# Swaps in a minibinder against a Synechococcus lysozyme inhibitor

The target is a membrane-bound inhibitor of c-type lysozyme from an unclassified Synechococcus, possibly just one domain of the protein. Its binding site is a sheet of strands with flanking loops, mixing hydrophobic and charged side chains.

Target sequence: MSYRCSGGEQLEATYYELRDRSLAFVRLRLPDGRQLTLPQIASASGARFSADRELTWWIKGNSGFLQQRDSEGEWRVTLKDCDSVV

Starting binder, 88 residues: NNLPAGAYELRLAGQDPADNPEFTEAQKEVVRQLRLALARAIVTTPKSERFRVLDEIIQRYIRKFAAAGGGEIVEVTDTEEAERRGRQ

The starting binder laid its third helix across target Phe25, Thr37 and Leu55, and paired its strand with the target backbone at Tyr15 and Glu17. Its fourth helix lay near target Gln40 and Lys60.

All structures and binding effects here were computed, and however believable, none was measured. Each step was built on, and compared with, the template, meaning the best design up to then.

## Step 1: F65M

Binder Phe65, in the third helix, rested against target Leu18. Methionine was predicted to bind better, and this design became the template. Met65 kept the same partner, so the contacts leave the gain unexplained, though a flexible chain may fit there more easily than a ring.

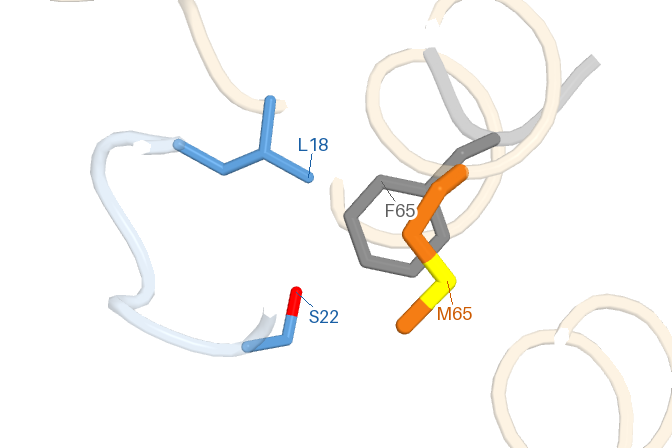
F65M beside target Leu18 and Ser22, with the old side chain gray, the new one orange and target residues blue. Throughout, dashed lines are the polar contacts of just the one model drawn; the text goes by what most predictions agree on, which may be fewer bonds.

## Step 2: Y8F and A13I

In the first helix, binder Tyr8 lay against target Arg53. Binder Ala13, in a loop, touched target Gln40 and Ile41 and made a backbone hydrogen bond with Gln40. The pair was predicted to be deleterious and was dropped. Phe8 had no lasting contact. Ile13 additionally reached target Ala24, while binder Arg85 lost its packing on Ala24 and Gln40, perhaps crowded out.

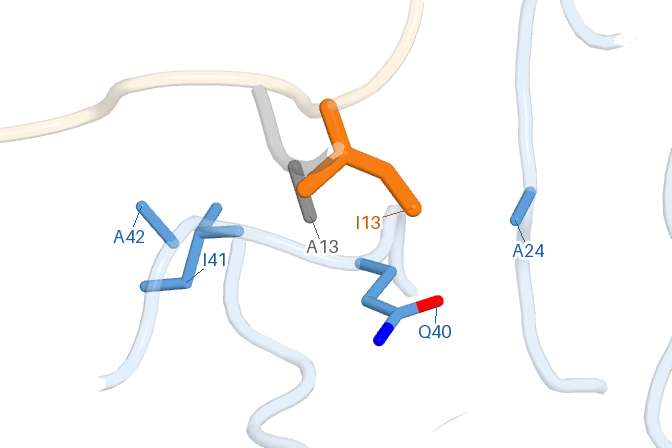
A13I with target Ala24, Gln40, Ile41 and Ala42.

## Step 3: E72S and V74W

Binder Glu72, just before the strand, held target Arg19 by a backbone hydrogen bond and a salt bridge. Binder Val74 touched that arginine and paired with the backbone of target Glu17. The swaps were predicted to be neutral, leaving the template unchanged. Ser72 gave up the salt bridge and Trp74 found no new partner, but both backbone bonds survived, suggesting that these mattered more.

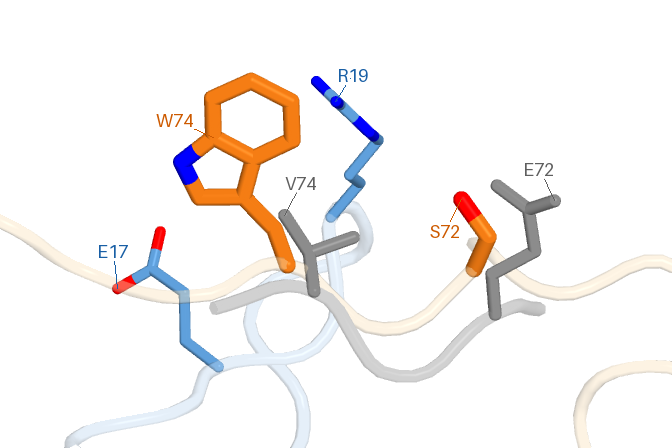
V74W and E72S with target Glu17 and Arg19.

## Step 4: R11N and L12E

In the loop after the first helix, binder Arg11 touched target Ala42 and bonded to its backbone, while binder Leu12 contacted target Leu23. Together the swaps were predicted to stabilize the complex, and both were kept. Asn11 made no steady contact, Glu12 only grazed target Ser43 and Ala44, and binder Ala13 let go as well. Binder Met65 now reached Leu23, so the loop's withdrawal may have made room for the third helix.

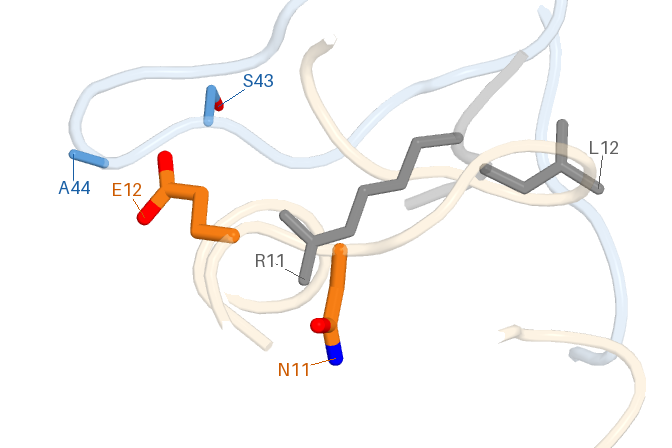
L12E and R11N near target Ser43 and Ala44.

## Step 5: Q88M

Gln88, the binder's C-terminal residue, had no regular partner on the target. Methionine was predicted to be harmful and was discarded. It found no partner either, and although binder Arg87 came to touch target Ala44, nothing in the contacts accounts for the loss.

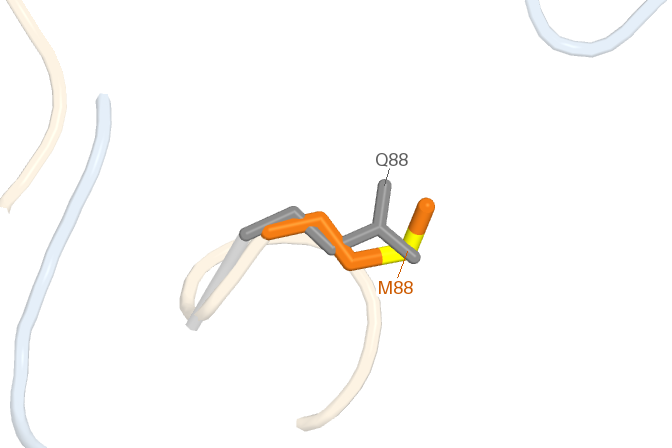
Q88M, with no target residue close enough to draw.

## Step 6: I42R

Binder Ile42, in the second helix, made no persistent target contact in the template. Arginine was predicted to be beneficial and was carried forward. Arg42 formed a salt bridge with target Asp52, against which binder Leu38 now also settled. A long, positive side chain probably suited this acidic loop residue, which isoleucine could not pair with.

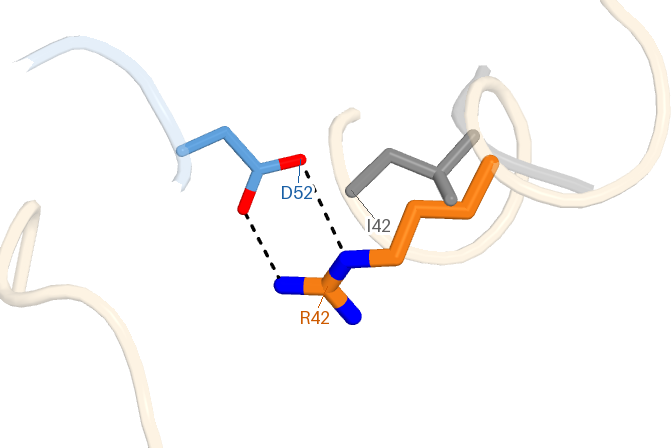
I42R with target Asp52.

## Step 7: K47R

Binder Lys47, in the third helix, just brushed target Ser71. The swap was predicted to be harmless but no improvement, so lysine stayed. Arg47 lay against Ser71 and hydrogen-bonded to the backbone of target Arg69. Such bonds at an exposed rim may do little more than replace bonds to water.

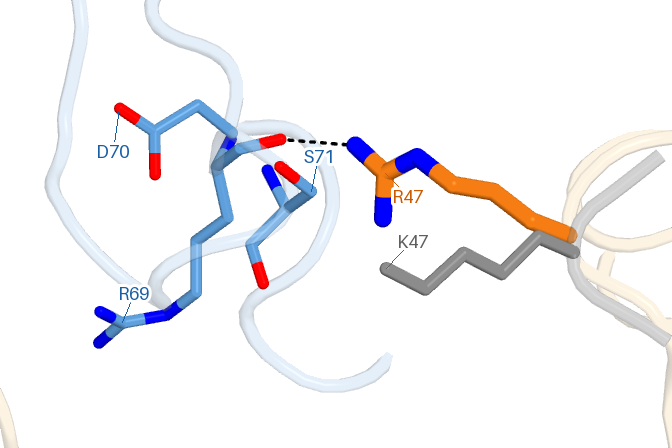
K47R with target Arg69, Asp70 and Ser71.

## Step 8: G6E and G70A

Binder Gly6, in the first helix, had no steady contact, whereas Gly70, in the loop before the strand, made backbone hydrogen bonds with target Arg19 and Asp20. This variant was predicted to bind worse and was set aside. The pose shifted, with Glu6 bonding to target Ser45 and touching Trp58, and Ala70 losing both backbone bonds. Glycine allows turns that alanine resists, but either swap could have been responsible.

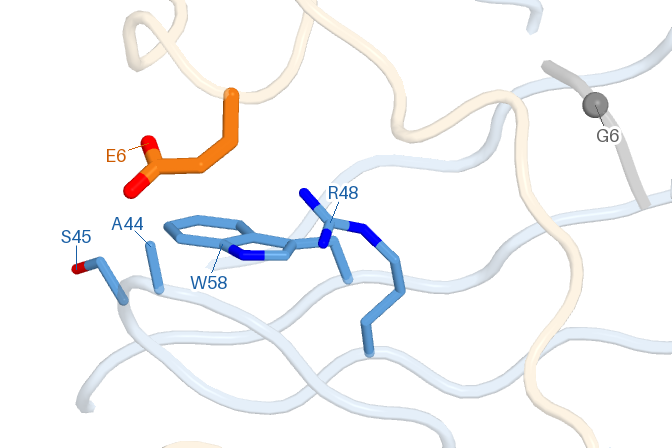
G6E with target Ala44, Ser45, Arg48 and Trp58.

## Step 9: Y8K and I73T

Binder Tyr8 was by now without a steady partner, while Ile73, on the strand, nestled against target Tyr16 and Phe25. The pair was predicted to destabilize the complex severely and was rejected. Lys8 stayed unengaged and Thr73 still touched both rings, but the binder shifted and lost contacts with target Asp20, Asp52 and Gln68. A smaller, polar residue may suit this aromatic patch poorly, although I73T was never tested alone.

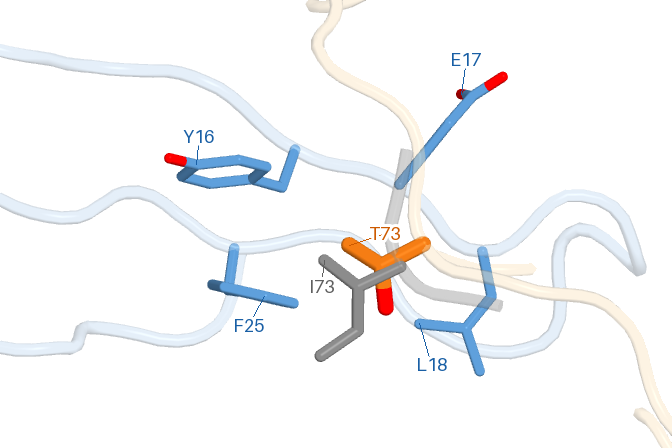
I73T with target Tyr16, Glu17, Leu18 and Phe25.

## Step 10: E72D and E75L

Binder Glu72 held target Arg19 through backbone and side chain, and Glu75, on the strand, lay across target Thr14 and Tyr16. The swaps were predicted to be strongly deleterious, and neither was kept. Asp72 preserved both links to Arg19, while Leu75 touched only Tyr16. The pose moved, again giving up contacts with target Asp20, Asp52 and Gln68, so keeping the charge pair was evidently not enough.

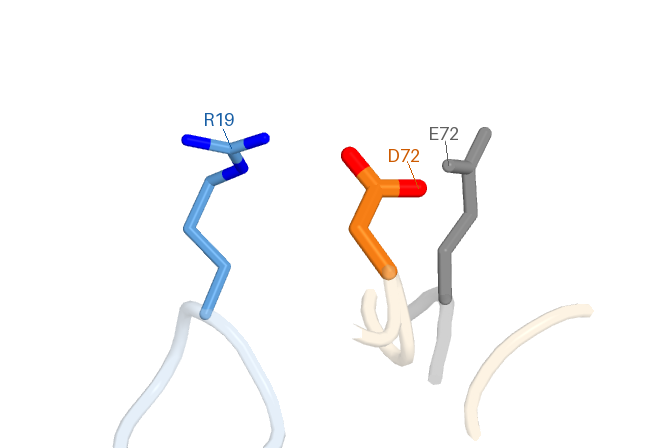
E72D with target Arg19.

## Step 11: F51R and A82S

Binder Phe51, in the third helix, sat against target Glu54, Leu55 and Gln68. Binder Ala82, in the fourth, hydrogen-bonded through its backbone to target Gln40. The combination was predicted to be harmful, and the template stood. Ser82 kept its bond. Arg51 touched target Leu36 but came close to target Arg34, and binder Asp55 lost its hydrogen bond to target Thr37. Repulsion between the arginines is a plausible cause.

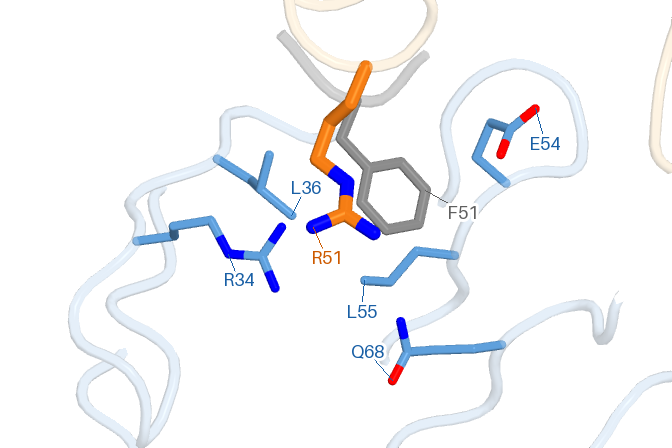
F51R with target Arg34, Leu36, Glu54, Leu55 and Gln68.

## Step 12: L34Y and A82L

Binder Leu34, in the second helix, had no lasting contact in the template, and Ala82 offered only its backbone bond to target Gln40. The pair was predicted to be helpful, and both swaps entered the template. In a shifted pose, Tyr34 merely skimmed target Pro39, while Leu82 kept the bond and packed against target Tyr15 and Phe49. Covering those rings is an appealing explanation, though the swaps were not separated.

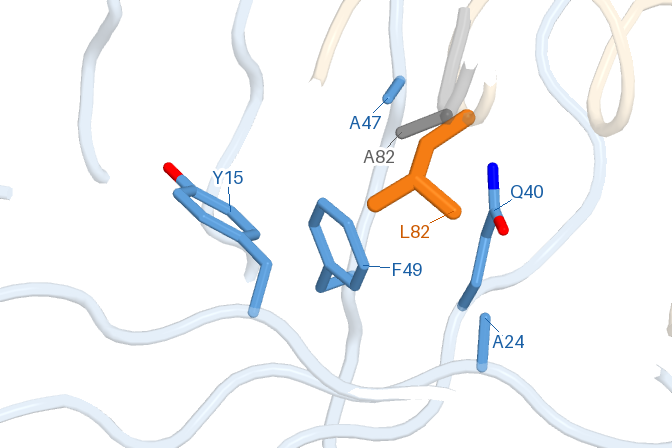
A82L with target Tyr15, Ala24, Gln40, Ala47 and Phe49.

## Step 13: K47Q

Binder Lys47 still made only glancing contact with target Ser71. Glutamine was predicted to be neutral and was not adopted. Gln47 had no steady partner. Since lysine, arginine and glutamine fared alike, this position seemed to contribute little in these templates.

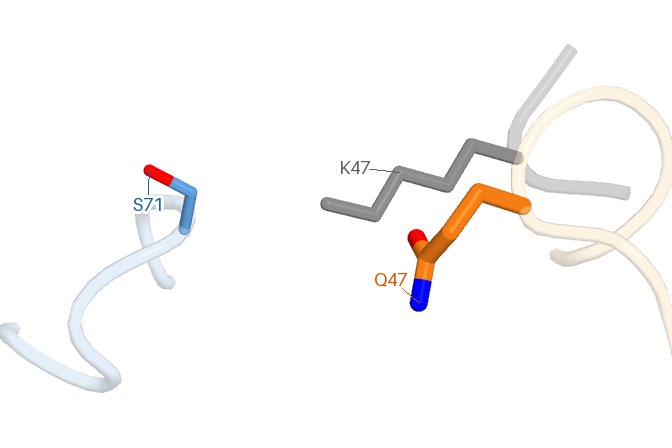
K47Q near target Ser71.

## Step 14: I62Y and G70N

Binder Ile62, in the third helix, leaned on target Leu23 and Phe25, and Gly70 bonded to the backbone of target Arg19 and Asp20. The variant was predicted to bind about as well as the template, which was retained. Tyr62 extended its reach to target Thr37 and Pro39, while Asn70 lost the backbone bonds. A gain and a loss may have cancelled, or neither may have mattered much.

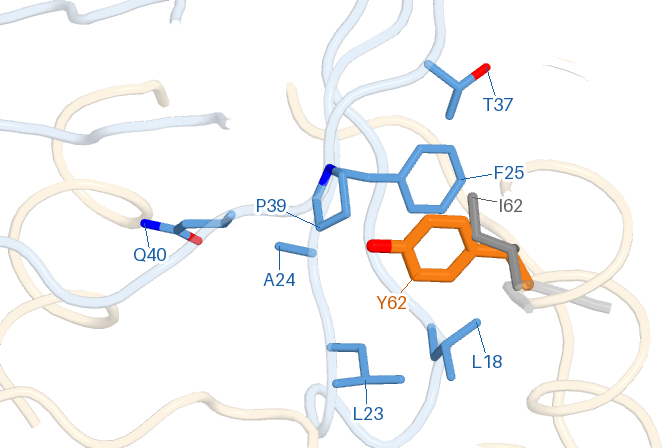
I62Y with target Leu18, Leu23, Phe25, Thr37 and Pro39.

## Step 15: F51L

Binder Phe51 now spanned target Arg34, Leu36, Leu55 and Gln68. With leucine the design was predicted to bind better, and it became the template. Leu51 touched only Leu55, but binder Lys47 gained a salt bridge with target Glu54 and hydrogen bonds to the backbone of target Arg69 and Asp70. Binder Asp55 lost its salt bridge with target Arg27. A smaller side chain, still hydrophobic, perhaps let this end of the helix seat better.

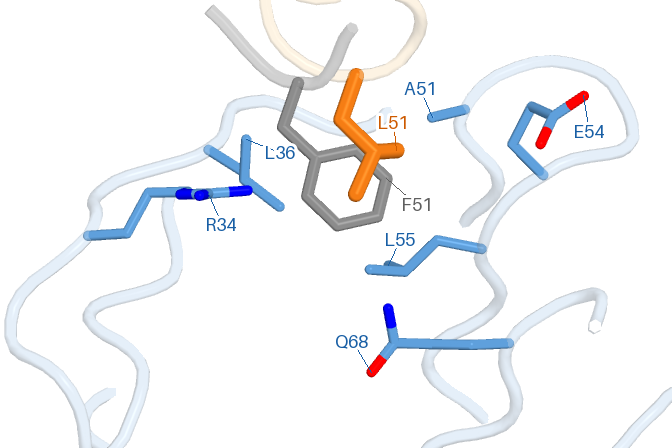
F51L with target Arg34, Leu36, Glu54, Leu55 and Gln68.

## Step 16: R50F and R87Q

Binder Arg50, in the third helix, lay along target Glu54 and formed a salt bridge with it. Binder Arg87, in the tail, hardly touched target Ser43 and Ala44. The swaps were predicted to be very harmful and were dropped. Phe50 pressed against target Asp52 and Glu54, and Gln87 against Ala44. The pose shifted, and binder Lys47 lost its hydrogen bonds to the target backbone. Trading a positive charge for a ring beside acidic residues likely contributed.

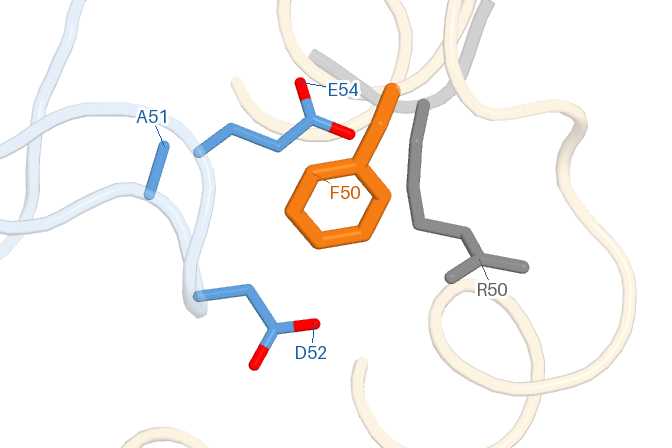
R50F with target Ala51, Asp52 and Glu54.

## Step 17: E72D

Binder Glu72 still made its backbone bond and salt bridge with target Arg19. Aspartate alone was predicted to destabilize the complex greatly, so glutamate remained. Asp72 kept only the backbone bond, and the pose shifted. The missing salt bridge is an incomplete explanation, since serine lacked it in the neutral step 3 and aspartate kept it in step 10. Aspartate may instead disturb the loop leading into the strand.

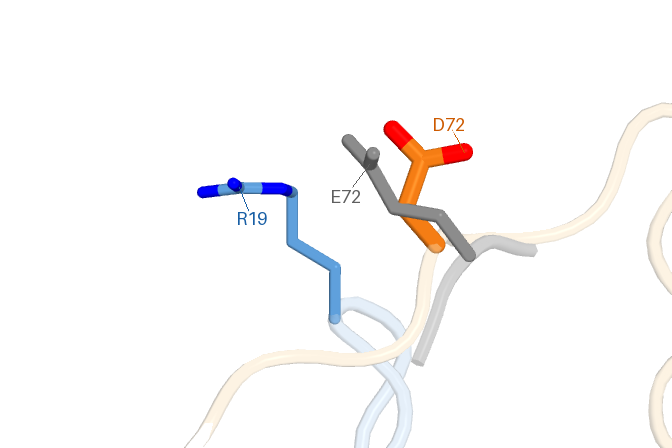
E72D with target Arg19.

## The resulting design

The best design came from step 15 and carried R11N, L12E, L34Y, I42R, F51L, F65M and A82L. It was predicted to bind far better than the starting binder, with a confidently modelled interface.

Its sequence: NNLPAGAYELNEAGQDPADNPEFTEAQKEVVRQYRLALARARVTTPKSERLRVLDEIIQRYIRKMAAAGGGEIVEVTDTEELERRGRQ

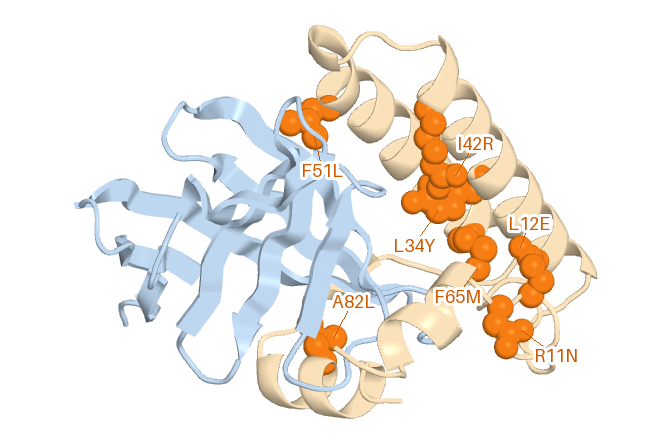
The final complex, with the target pale blue, the binder pale orange and the side chains that differ from the start as orange spheres.

## What this target wants from a binder

The predictions favor a binder whose strand and flanking loops pair with the target backbone at Tyr15, Glu17, Arg19 and Asp20, with glycine at binder position 70 and glutamate at 72. They also favor hydrophobic cover: binder Ile73 on target Tyr16 and Phe25, Ile62 and Met65 on target Leu23, and Leu82 on target Tyr15 and Phe49. At binder position 51, facing target Leu55, leucine did better than phenylalanine. Target Asp52 and Glu54 were best met by positive charge, from binder Arg42 and Arg50.

The clearest thing to avoid is aspartate at binder position 72. On the weaker evidence of paired swaps, the predictions also disfavor threonine at 73, a ring at 50, and arginine at 51 near target Arg34. Extra contacts alone were a poor guide, since arginine at 47 added some without predicted benefit, and the loop around binder positions 11 to 13 gave up most of its own in a design predicted to bind better.